# An antibody Fv against a Ktedonobacter ArsR/SmtB family transcription factor

The binder covered a pair of strands on this transcription factor, the serine- and tyrosine-bearing turn between them, and the edges of neighbouring helices. All structures and binding outcomes here were predicted by a model; none was measured in an assay.

Target: VPSAYVWPRLHIIFEEDMLVALVYSIQQFQEEGSAPVPPERLLKLLRAAGDMTRLQILQLLSQRPRSTREIAGILNLTEAGISKHLKLLQDAGFVCPERSSYYVLYQSQREPLAEITRGLERLF

Starting Fv: VH: QVQLQESGPGLVKPSETLSLTCTVSGGSLSNVILSWIRQPPGKGLEWIGYIIPGVETNYNPSLKSRVTISVDTAKNQFSLNLNSVTAADTAVYYCARQAILDEEDPDDSEVEDVWGQGTPVTVSS VL: DIVMTQSPLSLPVTPGEPASMSCRSSQSLLFFERHNLLDWYLQKPGQSPQLLIYLASYRASGVSDRFSGSGSGTNFTLKISRVEAEDVGVYYCMQGKGNPDTFGPGTKVDIK

Structure prediction before any mutation:
């Protein structure tokens, strides 16, 4: 008899030495009190954050706003490379640039982190 | 040597859209702040907004609902659209290009703050 | 909006003598405890504004060393060590810390 473990909002099936965590029927019936996170949106957020350099950038920006050059210096990477990463994070909503006179600083945004948390909790 | 030149109609009817273009010669539009500023007759200067290509665009809150600033990198130009104009929008309009400084040593930076000559715009029926 | 005020609004000057004018902001312009985001511009008659001083105290490229800026926080000063006839025009201070950028009302410098 195949064994199955059932938890609230998660249905786990073991098959052929492979653990397959399937979040399906139970999760589909869950009512959400806050705005739902569409699957395409969740994937966009995970792809943007799913990079070691971009996670390091987000960690640095969680401490305080920083310029592209400051981030590049701390991480020992080129400004052009950091700018590309910042654009990807900005397009997903993780960071927002702000100009003060001659300086352009990036700030972290908290809402995408909450969206990821809600979206992942619904899957598992 | 970087030069900026405004162009566009000098007379605009009330309720219509004011459209101006700034052509940049002798310099890049990359990694710079591209701004529009205006000066009503006999009055001081008012910042309209800016674009940093590929990074952000921001506007004076008093004008934000009516203003769009855009860039055309192929033509080395940036533009201002101001909707629903009134007589209060009569002014000389300037474009400007400013460097972005790094944080380490502002003394090493040669700041090139270049303005166009300005183009007068009258809003009148 | 950060309100900028300037005094005097009119400053008659004599060539060869020093001149001084001030600018005040309604909020501190100090950025990260390092730089004051305050610029000085000169608009000569019939011309567009030209940058004289940036970050309160640094002279822009090509600007005579007769011009100097000082101050911090909310109170700033522009000095001309020896006024020349070509210094006539309106001097504006501008803050870049808040949105929108805002200019002072200007100090009009004219020959006595």
């Amino acid at each position: 008899v195949p064994s199955a473990y059932v938890w609230p909002r998660l249905h786990i099936i073991f098959e052929e030495d492979m653990l397959v965590a399937l979040v399906y029927s139970i999760q589909q019936f869950q009512e959400e009190g806050s705005a739902p996170v569409p699957p395409e949106r969740l994937l966009k957020l995970l792809r943007a954050a799913g990079d070691m350099t971009r996670l390091q950038i987000l960690q640095l920006l969680s401490q305080r706003p920083r310029s592209t050059r400051e981030i590049a210096g701390i991480l020992n990477l080129t400004e052009a490379g950091i700018s590309k990463h910042l654009k990807l994070l900005q397009d997903a909503g993780f960071v927002c640039p702000e100009r003060s006179s001659y300086y352009v600083l990036y700030q972290s945004q908290r809402e995408p982190l909450a969206e990821i948390t809600r979206g992942l909790e619904r899957l598992f | 040597q970087v030069q900026l030149q405004e162009s566009g109609p000098g007379l605009v009817k009330p309720s219509e859209t004011l459209s101006l273009t700034c052509t940049v010669s002798g310099g890049s539009l990359s990694n710079v702040i591209l701004s529009w500023i205006r000066q009503p007759p006999g009055k001081g200067l008012e910042w309209i907004g800016y674009i940093i290509p590929g990074v952000e665009t921001n506007y004076n809150p008093s004008l934000k609902s009516r203003v769009t600033i855009s860039v055309d990198t192929a033509k080395n130009q940036f533009s201002l659209n101001l909707n629903s104009v009134t007589a209060a929008d009569t002014a000389v309009y300037y474009c400007a290009r400013q460097a972005i400084l790094d944080e380490e040593d502002p003394d090493d930076s040669e700041v090139e703050d270049v303005w166009g000559q300005g183009t007068p715009v009258t809003v009148s029926s | 909006d950060i309100v900028m005020t300037q005094s005097p609004l009119s400053l008659p000057v004599t060539p060869g003598e020093p001149a001084s004018m001030s600018c005040r902001s309604s909020q501190s312009l100090l950025f990260f405890e390092r730089h004051n985001l305050l610029d000085w511009y000169l608009q000569k008659p019939g011309q567009s504004p030209q940058l004289l001083i940036y970050l309160a105290s640094y002279r822009a490229s090509g600007v005579s060393d007769r011009f100097s800026g000082s101050g911090s926080g909310t109170n700033f000063t522009l000095k001309i060590s020896r006024v020349e006839a070509e210094d006539v025009g309106v001097y504006y201070c501008m803050q870049g810390k808040g949105n929108p950028d805002t200019f002072g009302p200007g100090t009009k410098v004219d020959i006595k």

VH and VL are each numbered sequentially, not by an antibody scheme. Each mutant was compared with the parent sequence, meaning the best design up to that point.

## The VL loops and CDR-H3

Our model suggested that VL Phe32Gln with VL Gly96Pro severely hindered recognition. No reliable complex emerged. Phe32 had rested against target Leu105, and Gly96 had made a backbone hydrogen bond with target Ser101. Proline restricts the backbone and cannot donate such a bond, though either substitution could have been responsible.

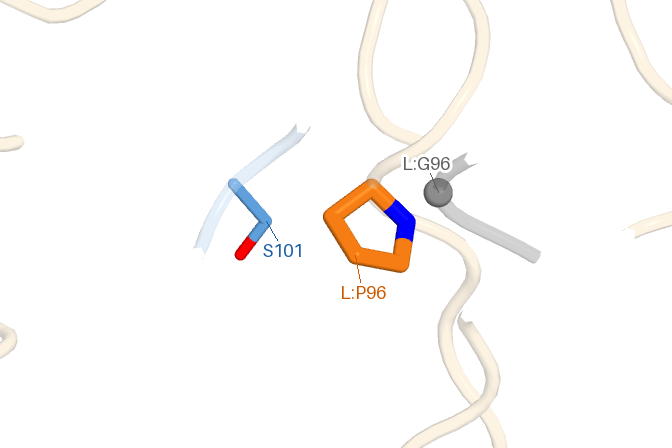
VL Gly96Pro beside target Ser101, with the old side chain gray, the new one orange and target residues blue. Dashes in these pictures mark polar contacts in a single prediction; the discussion ignores those that don't recur across predictions.

Predicted affinity after VL Leu37Val and VL Gly96Asn turned out far lower, again without a dependable pose. Leu37 had spanned target Ser100, Ser101 and Tyr103. Valine's shorter reach, or asparagine crowding the turn, may have mattered.

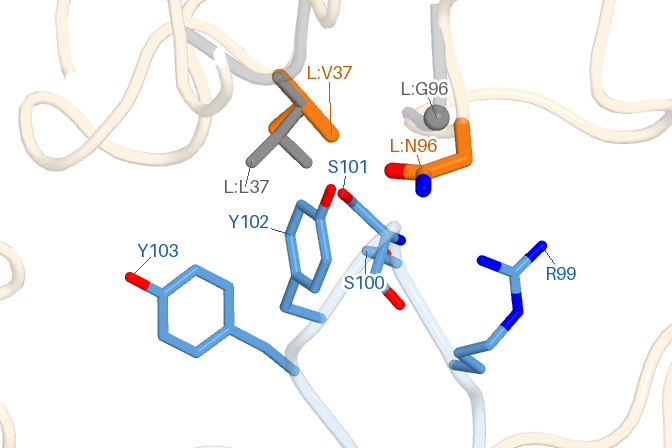
VL Leu37Val and Gly96Asn laid onto the parent's pose, with target Arg99 through Tyr103.

VH Leu101Ile with VH Asp102Glu appeared to compromise predicted binding. Isoleucine kept leucine's backbone bond to target Tyr102 and its contact with both Tyr102 and Tyr103. Glu102 still touched target Arg69 but lost aspartate's salt bridge to it and approached target Glu79, a plausible electrostatic cost.

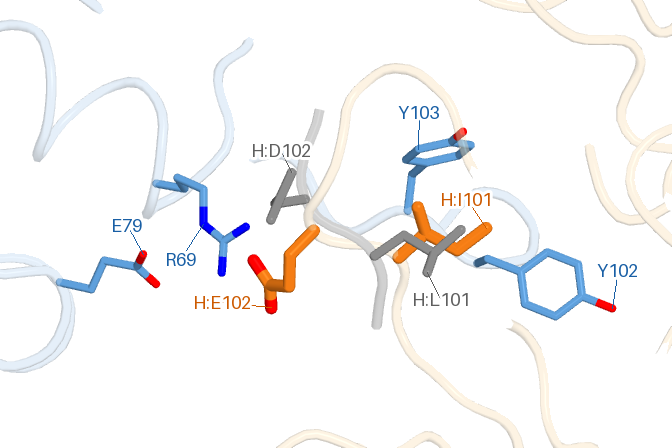
VH Asp102Glu and Leu101Ile with target Arg69, Glu79, Tyr102 and Tyr103.

With VH Leu101Arg and VH Glu103Arg, the modelled grip became far looser, and the binder could not be placed reliably. Leu101 had lain against the turn's tyrosines, while Glu103 had hydrogen-bonded to target Ser67 near Glu70. The added positive charge may have suited a surface bearing target Arg64 and Arg69 poorly.

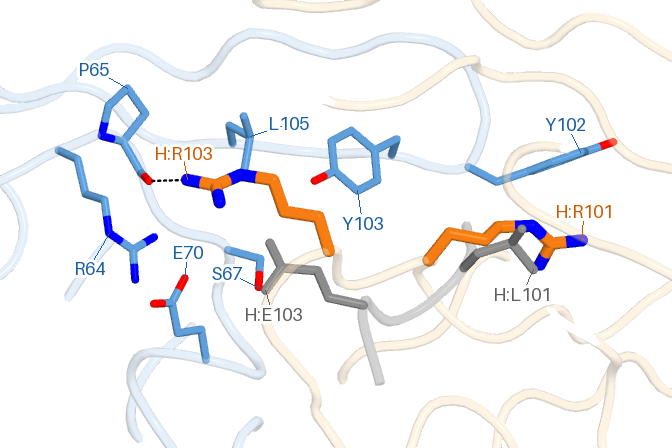
VH Glu103Arg and Leu101Arg with target Arg64, Ser67, Glu70, Tyr102 and Tyr103.

## The target's strands and turn

Relative to the parent sequence, VH Glu56Met with VH Asp102Glu greatly raised predicted affinity. Methionine gave up a hydrogen bond to the backbone of target Arg99 but lay along Pro97, Glu98 and Arg99, a stretch that may suit a flexible, uncharged chain. This time Glu102 kept the salt bridge to target Arg69 and hydrogen-bonded to Ser67, while VH Gln98 gained a bond to target Arg99. Neither substitution was tested alone, and both were carried forward in the new parent sequence.

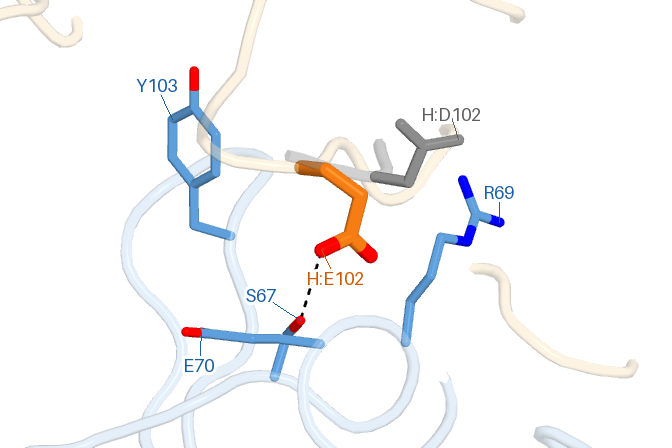
VH Asp102Glu with target Ser67, Arg69, Glu70 and Tyr103.

The model suggested that VH Ala99Ile with VL Gly96Leu badly impaired recognition. VH position 99 only grazed target Tyr102 either way. Leu96 touched target Ser101 but lost the backbone bond, and VL Phe31 and Leu37 came off target Tyr103. The added bulk probably displaced the turn.

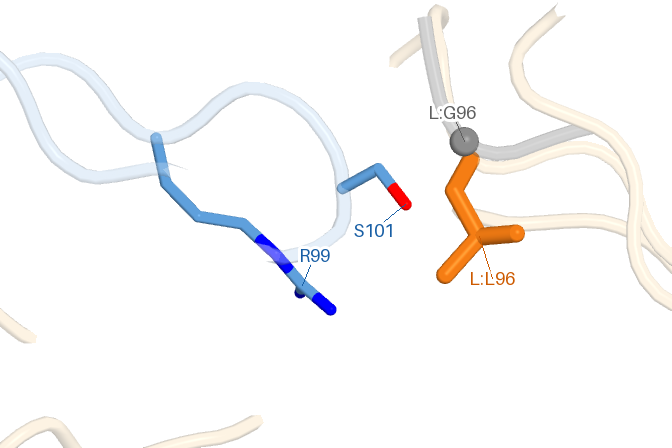
VL Gly96Leu with target Arg99 and Ser101.

Computed affinity following VH Leu101Trp and VH Glu103Met was lower. Tryptophan preserved leucine's contacts, and methionine settled against target Tyr103, which Glu103 only brushed in this parent. VH Gln98 left target Tyr102, but the contacts offered no clear explanation.

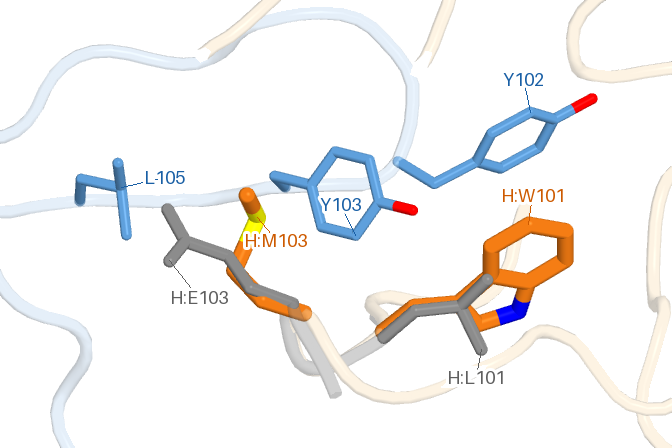
VH Leu101Trp and Glu103Met with target Tyr102, Tyr103 and Leu105.

VL Phe32Tyr with VL Gly96Ser appeared to weaken predicted binding. Tyrosine stayed on target Leu105, and serine kept the backbone bond to target Ser101 while adding a hydrogen bond. VH Gln98 again left target Tyr102. The contacts hardly explained the drop, although glycine may allow a backbone shape that even serine strains.

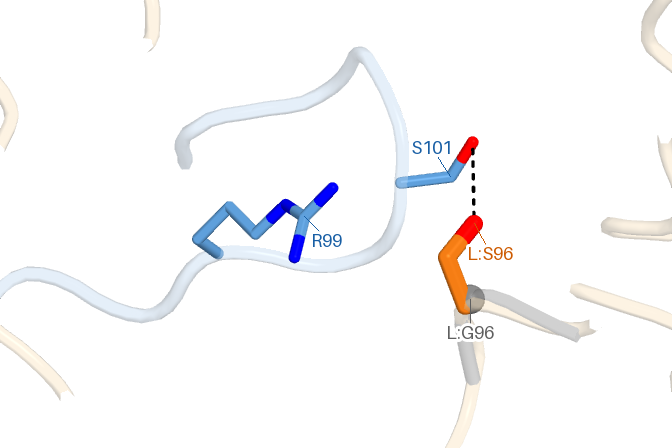
VL Gly96Ser with target Arg99 and Ser101.

## Around target Tyr102, Tyr103 and Arg99

Once VL Leu37Asn and VL Leu55Asp were made, the binder was expected to hold on more loosely. Asn37 hydrogen-bonded to target Ser100 and Asp55 to Tyr103, but the leucines' nonpolar cover over Tyr103 disappeared, as did the bond from VL Asp39 to target Tyr102. The new polar contacts apparently could not compensate.

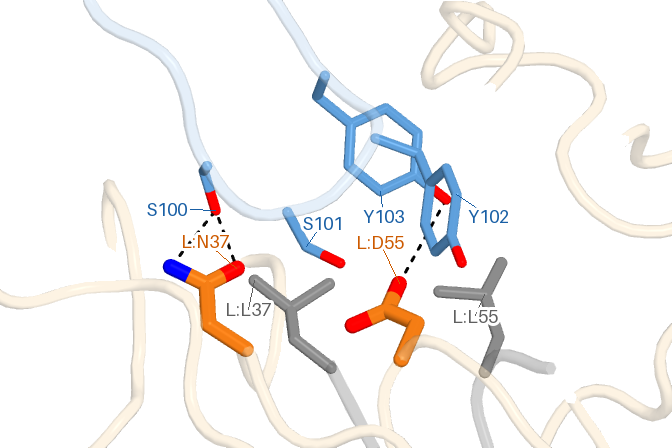
VL Leu37Asn and Leu55Asp with target Ser100 through Tyr103.

Against the parent sequence, VH Ile100Leu with VL Asp39Ile lowered predicted affinity. Leu100 still met target Val104. Ile39 touched target Tyr102 but could not replace aspartate's hydrogen bond, possibly leaving the tyrosine hydroxyl without a partner.

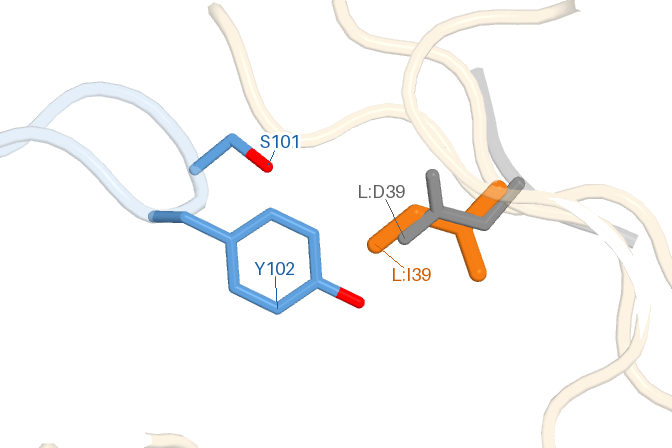
VL Asp39Ile with target Ser101 and Tyr102.

Our model indicated that VH Val55Ser with VL Asp39Met hindered recognition. Serine retained the backbone bond to target Gln90 and traded contact with Pro97 for a hydrogen bond to Tyr106. Methionine, like isoleucine, touched target Tyr102 without bonding to it, so that loss may again have contributed.

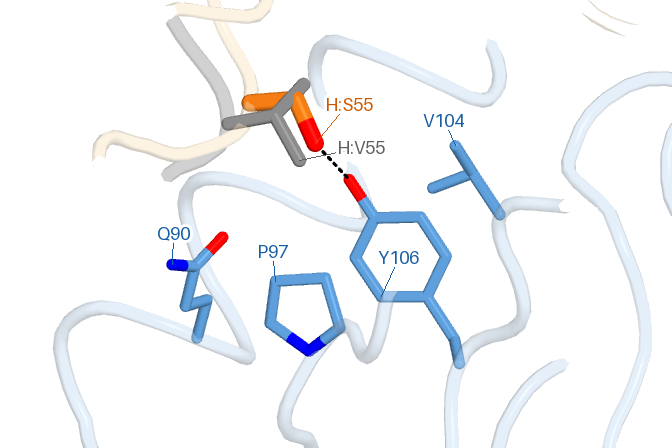
VH Val55Ser with target Gln90, Pro97, Val104 and Tyr106.

Predicted affinity after VH Asp113Ser and VL Asp101Leu came out much lower. Asp113 had only skimmed target Tyr102, whereas VL Asp101 had formed a salt bridge with target Arg99, making its loss the likelier cause. VH Ile52 also left that arginine, and VH Glu103 replaced Glu102 as the salt-bridge partner of target Arg69.

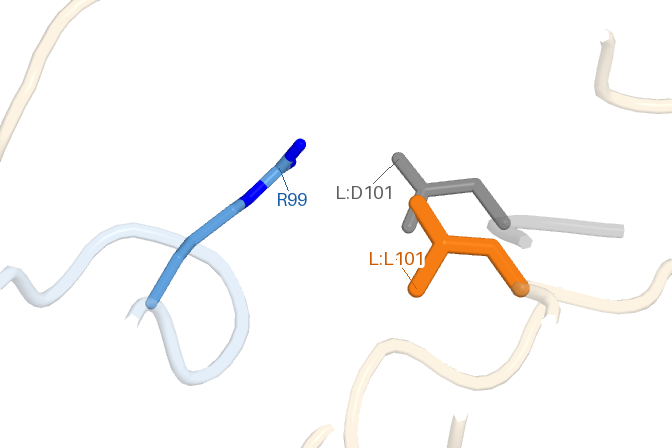
VL Asp101Leu with target Arg99.

VH Ile52Arg with VH Gln98Ala appeared to damage predicted binding severely, leaving no trustworthy pose. Both original residues had engaged target Arg99, Ile52 through nonpolar contact and Gln98 through a hydrogen bond. The mutant removed that bonding group and probably set one positive charge beside another.

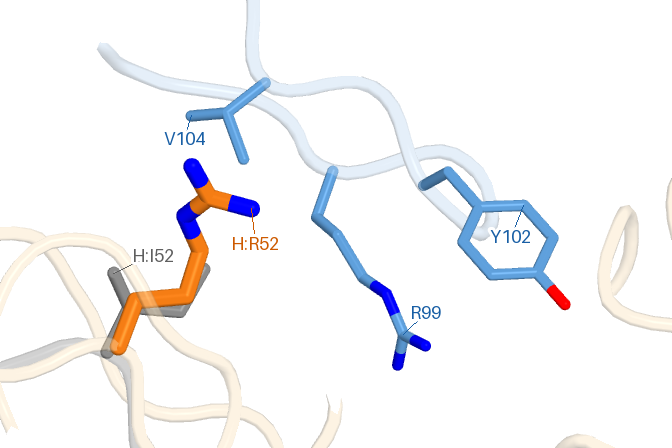
VH Ile52Arg laid onto the parent's pose, with target Arg99, Tyr102 and Val104.

With VH Ile100Glu and VL Asp39Asn, the modelled grip was about as tight as the parent's, and the parent was kept. Glu100 still lay against target Val104, and Asn39 preserved the hydrogen bond to target Tyr102. VL Leu55 left that tyrosine in every Asp39 mutant, so the bond better explained why this one held up. The charge at VL 39 seemed dispensable.

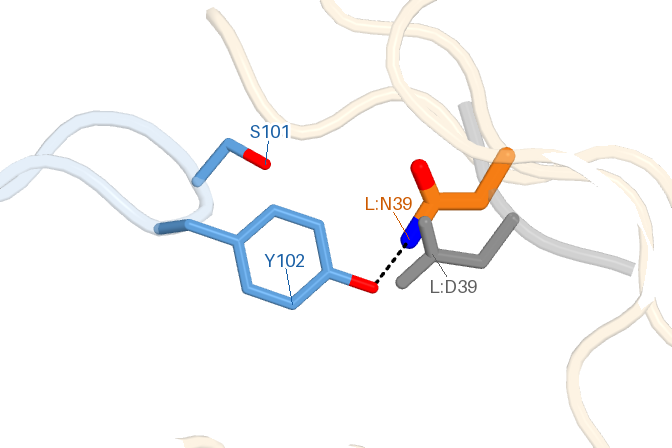
VL Asp39Asn with target Ser101 and Tyr102.

## The rim of the site and the flanks of the turn

Taking the parent sequence as baseline, VL Phe32Arg with VL Gly98His raised predicted affinity, and both were carried forward. Arginine kept the contact with target Leu105, presumably through its aliphatic stem, despite nearing the like-charged Arg64. VL position 98 had no lasting target contact before or after. VH Glu103 settled onto target Tyr103 while VH Gln98 left Tyr102, but the contacts did not clearly account for the gain.

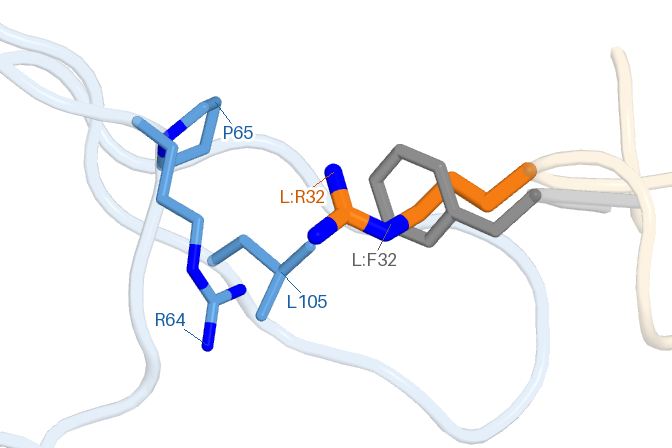
VL Phe32Arg with target Arg64, Pro65 and Leu105.

The model suggested that VH Leu101Ile with VH Val111Leu left recognition essentially unchanged, so the parent sequence stayed. Ile101 again reproduced leucine's contacts, and Leu111 newly reached target Tyr102 without evident benefit. Isoleucine therefore seemed tolerable at VH 101, at least in this setting.

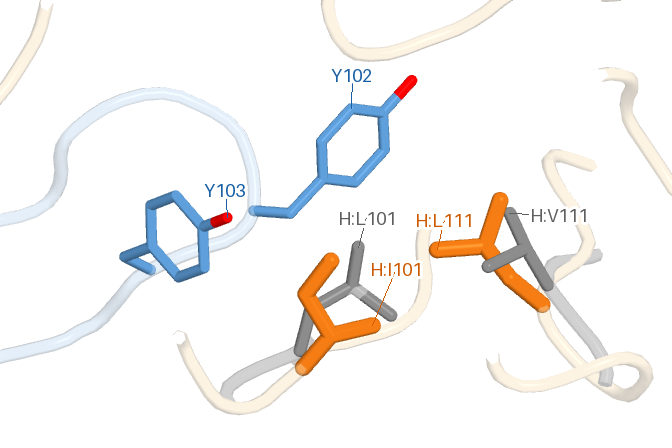
VH Leu101Ile and Val111Leu with target Tyr102 and Tyr103.

Computed affinity following VL Leu37Phe and VL Lys97Glu turned out lower. Phenylalanine met the same target residues as leucine, and position 97 remained only marginally in touch with target Ser100. However, VL Leu55 lost target Tyr103, VL Arg32 lost Leu105 and VH Ile52 lost Arg99, perhaps because the larger ring shifted the fit.

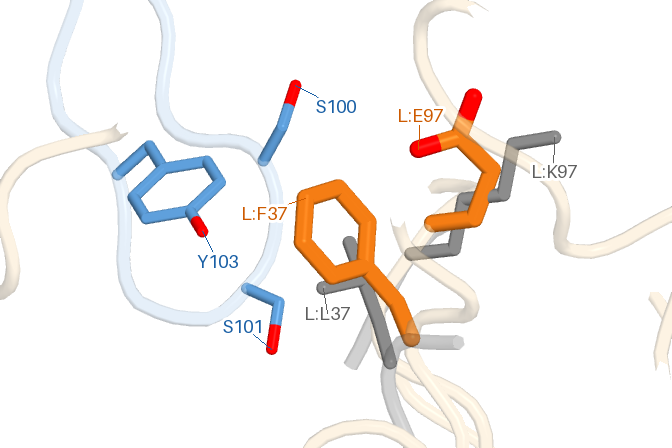
VL Leu37Phe and Lys97Glu with target Ser100, Ser101 and Tyr103.

## What this surface wants from a binder

The best design combined VH Glu56Met and Asp102Glu with VL Phe32Arg and Gly98His. It was predicted to bind far better than the starting Fv, with a confidently modelled interface.

Final Fv: VH: QVQLQESGPGLVKPSETLSLTCTVSGGSLSNVILSWIRQPPGKGLEWIGYIIPGVMTNYNPSLKSRVTISVDTAKNQFSLNLNSVTAADTAVYYCARQAILEEEDPDDSEVEDVWGQGTPVTVSS VL: DIVMTQSPLSLPVTPGEPASMSCRSSQSLLFRERHNLLDWYLQKPGQSPQLLIYLASYRASGVSDRFSGSGSGTNFTLKISRVEAEDVGVYYCMQGKHNPDTFGPGTKVDIK

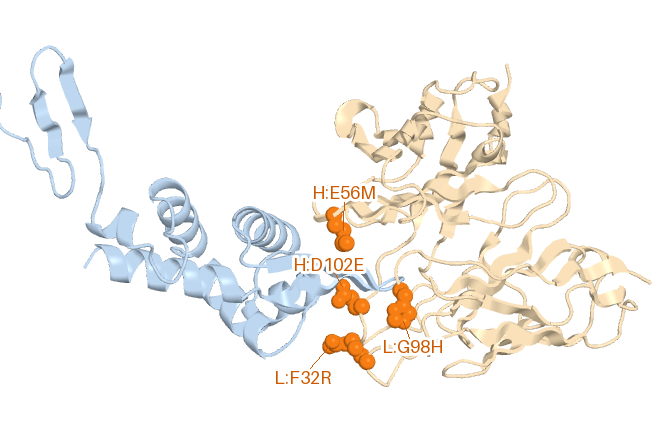
The final complex, with the target pale blue, the binder pale orange and side chains that differ from the start as orange spheres.

Because substitutions came in pairs, preferences at single positions remained inferences. The predictions favored enclosing target Arg99 with VH Ile33, Tyr50 and Ile52, with an acid at VL 101 and hydrogen bonding from VH Gln98. Nearby, they favored methionine at VH 56 along the target's strand, paired with glutamate at VH 102 reaching target Ser67 and Arg69.

At the turn, they favored glycine at VL 96 for the backbone bond to target Ser101, leucines at VL 37 and 55 against the target's tyrosines, and leucine or isoleucine at VH 101. Target Tyr102 seemed to need a hydrogen-bond partner at VL 39, either aspartate or asparagine. VH 100 accepted glutamate, and VL 32 accepted arginine.

The predictions argued against any tested side chain at VL 96, nonpolar residues at VL 39 or 101, arginines at VH 52, 101 or 103, and trading the leucines' cover of the tyrosines for extra hydrogen bonds.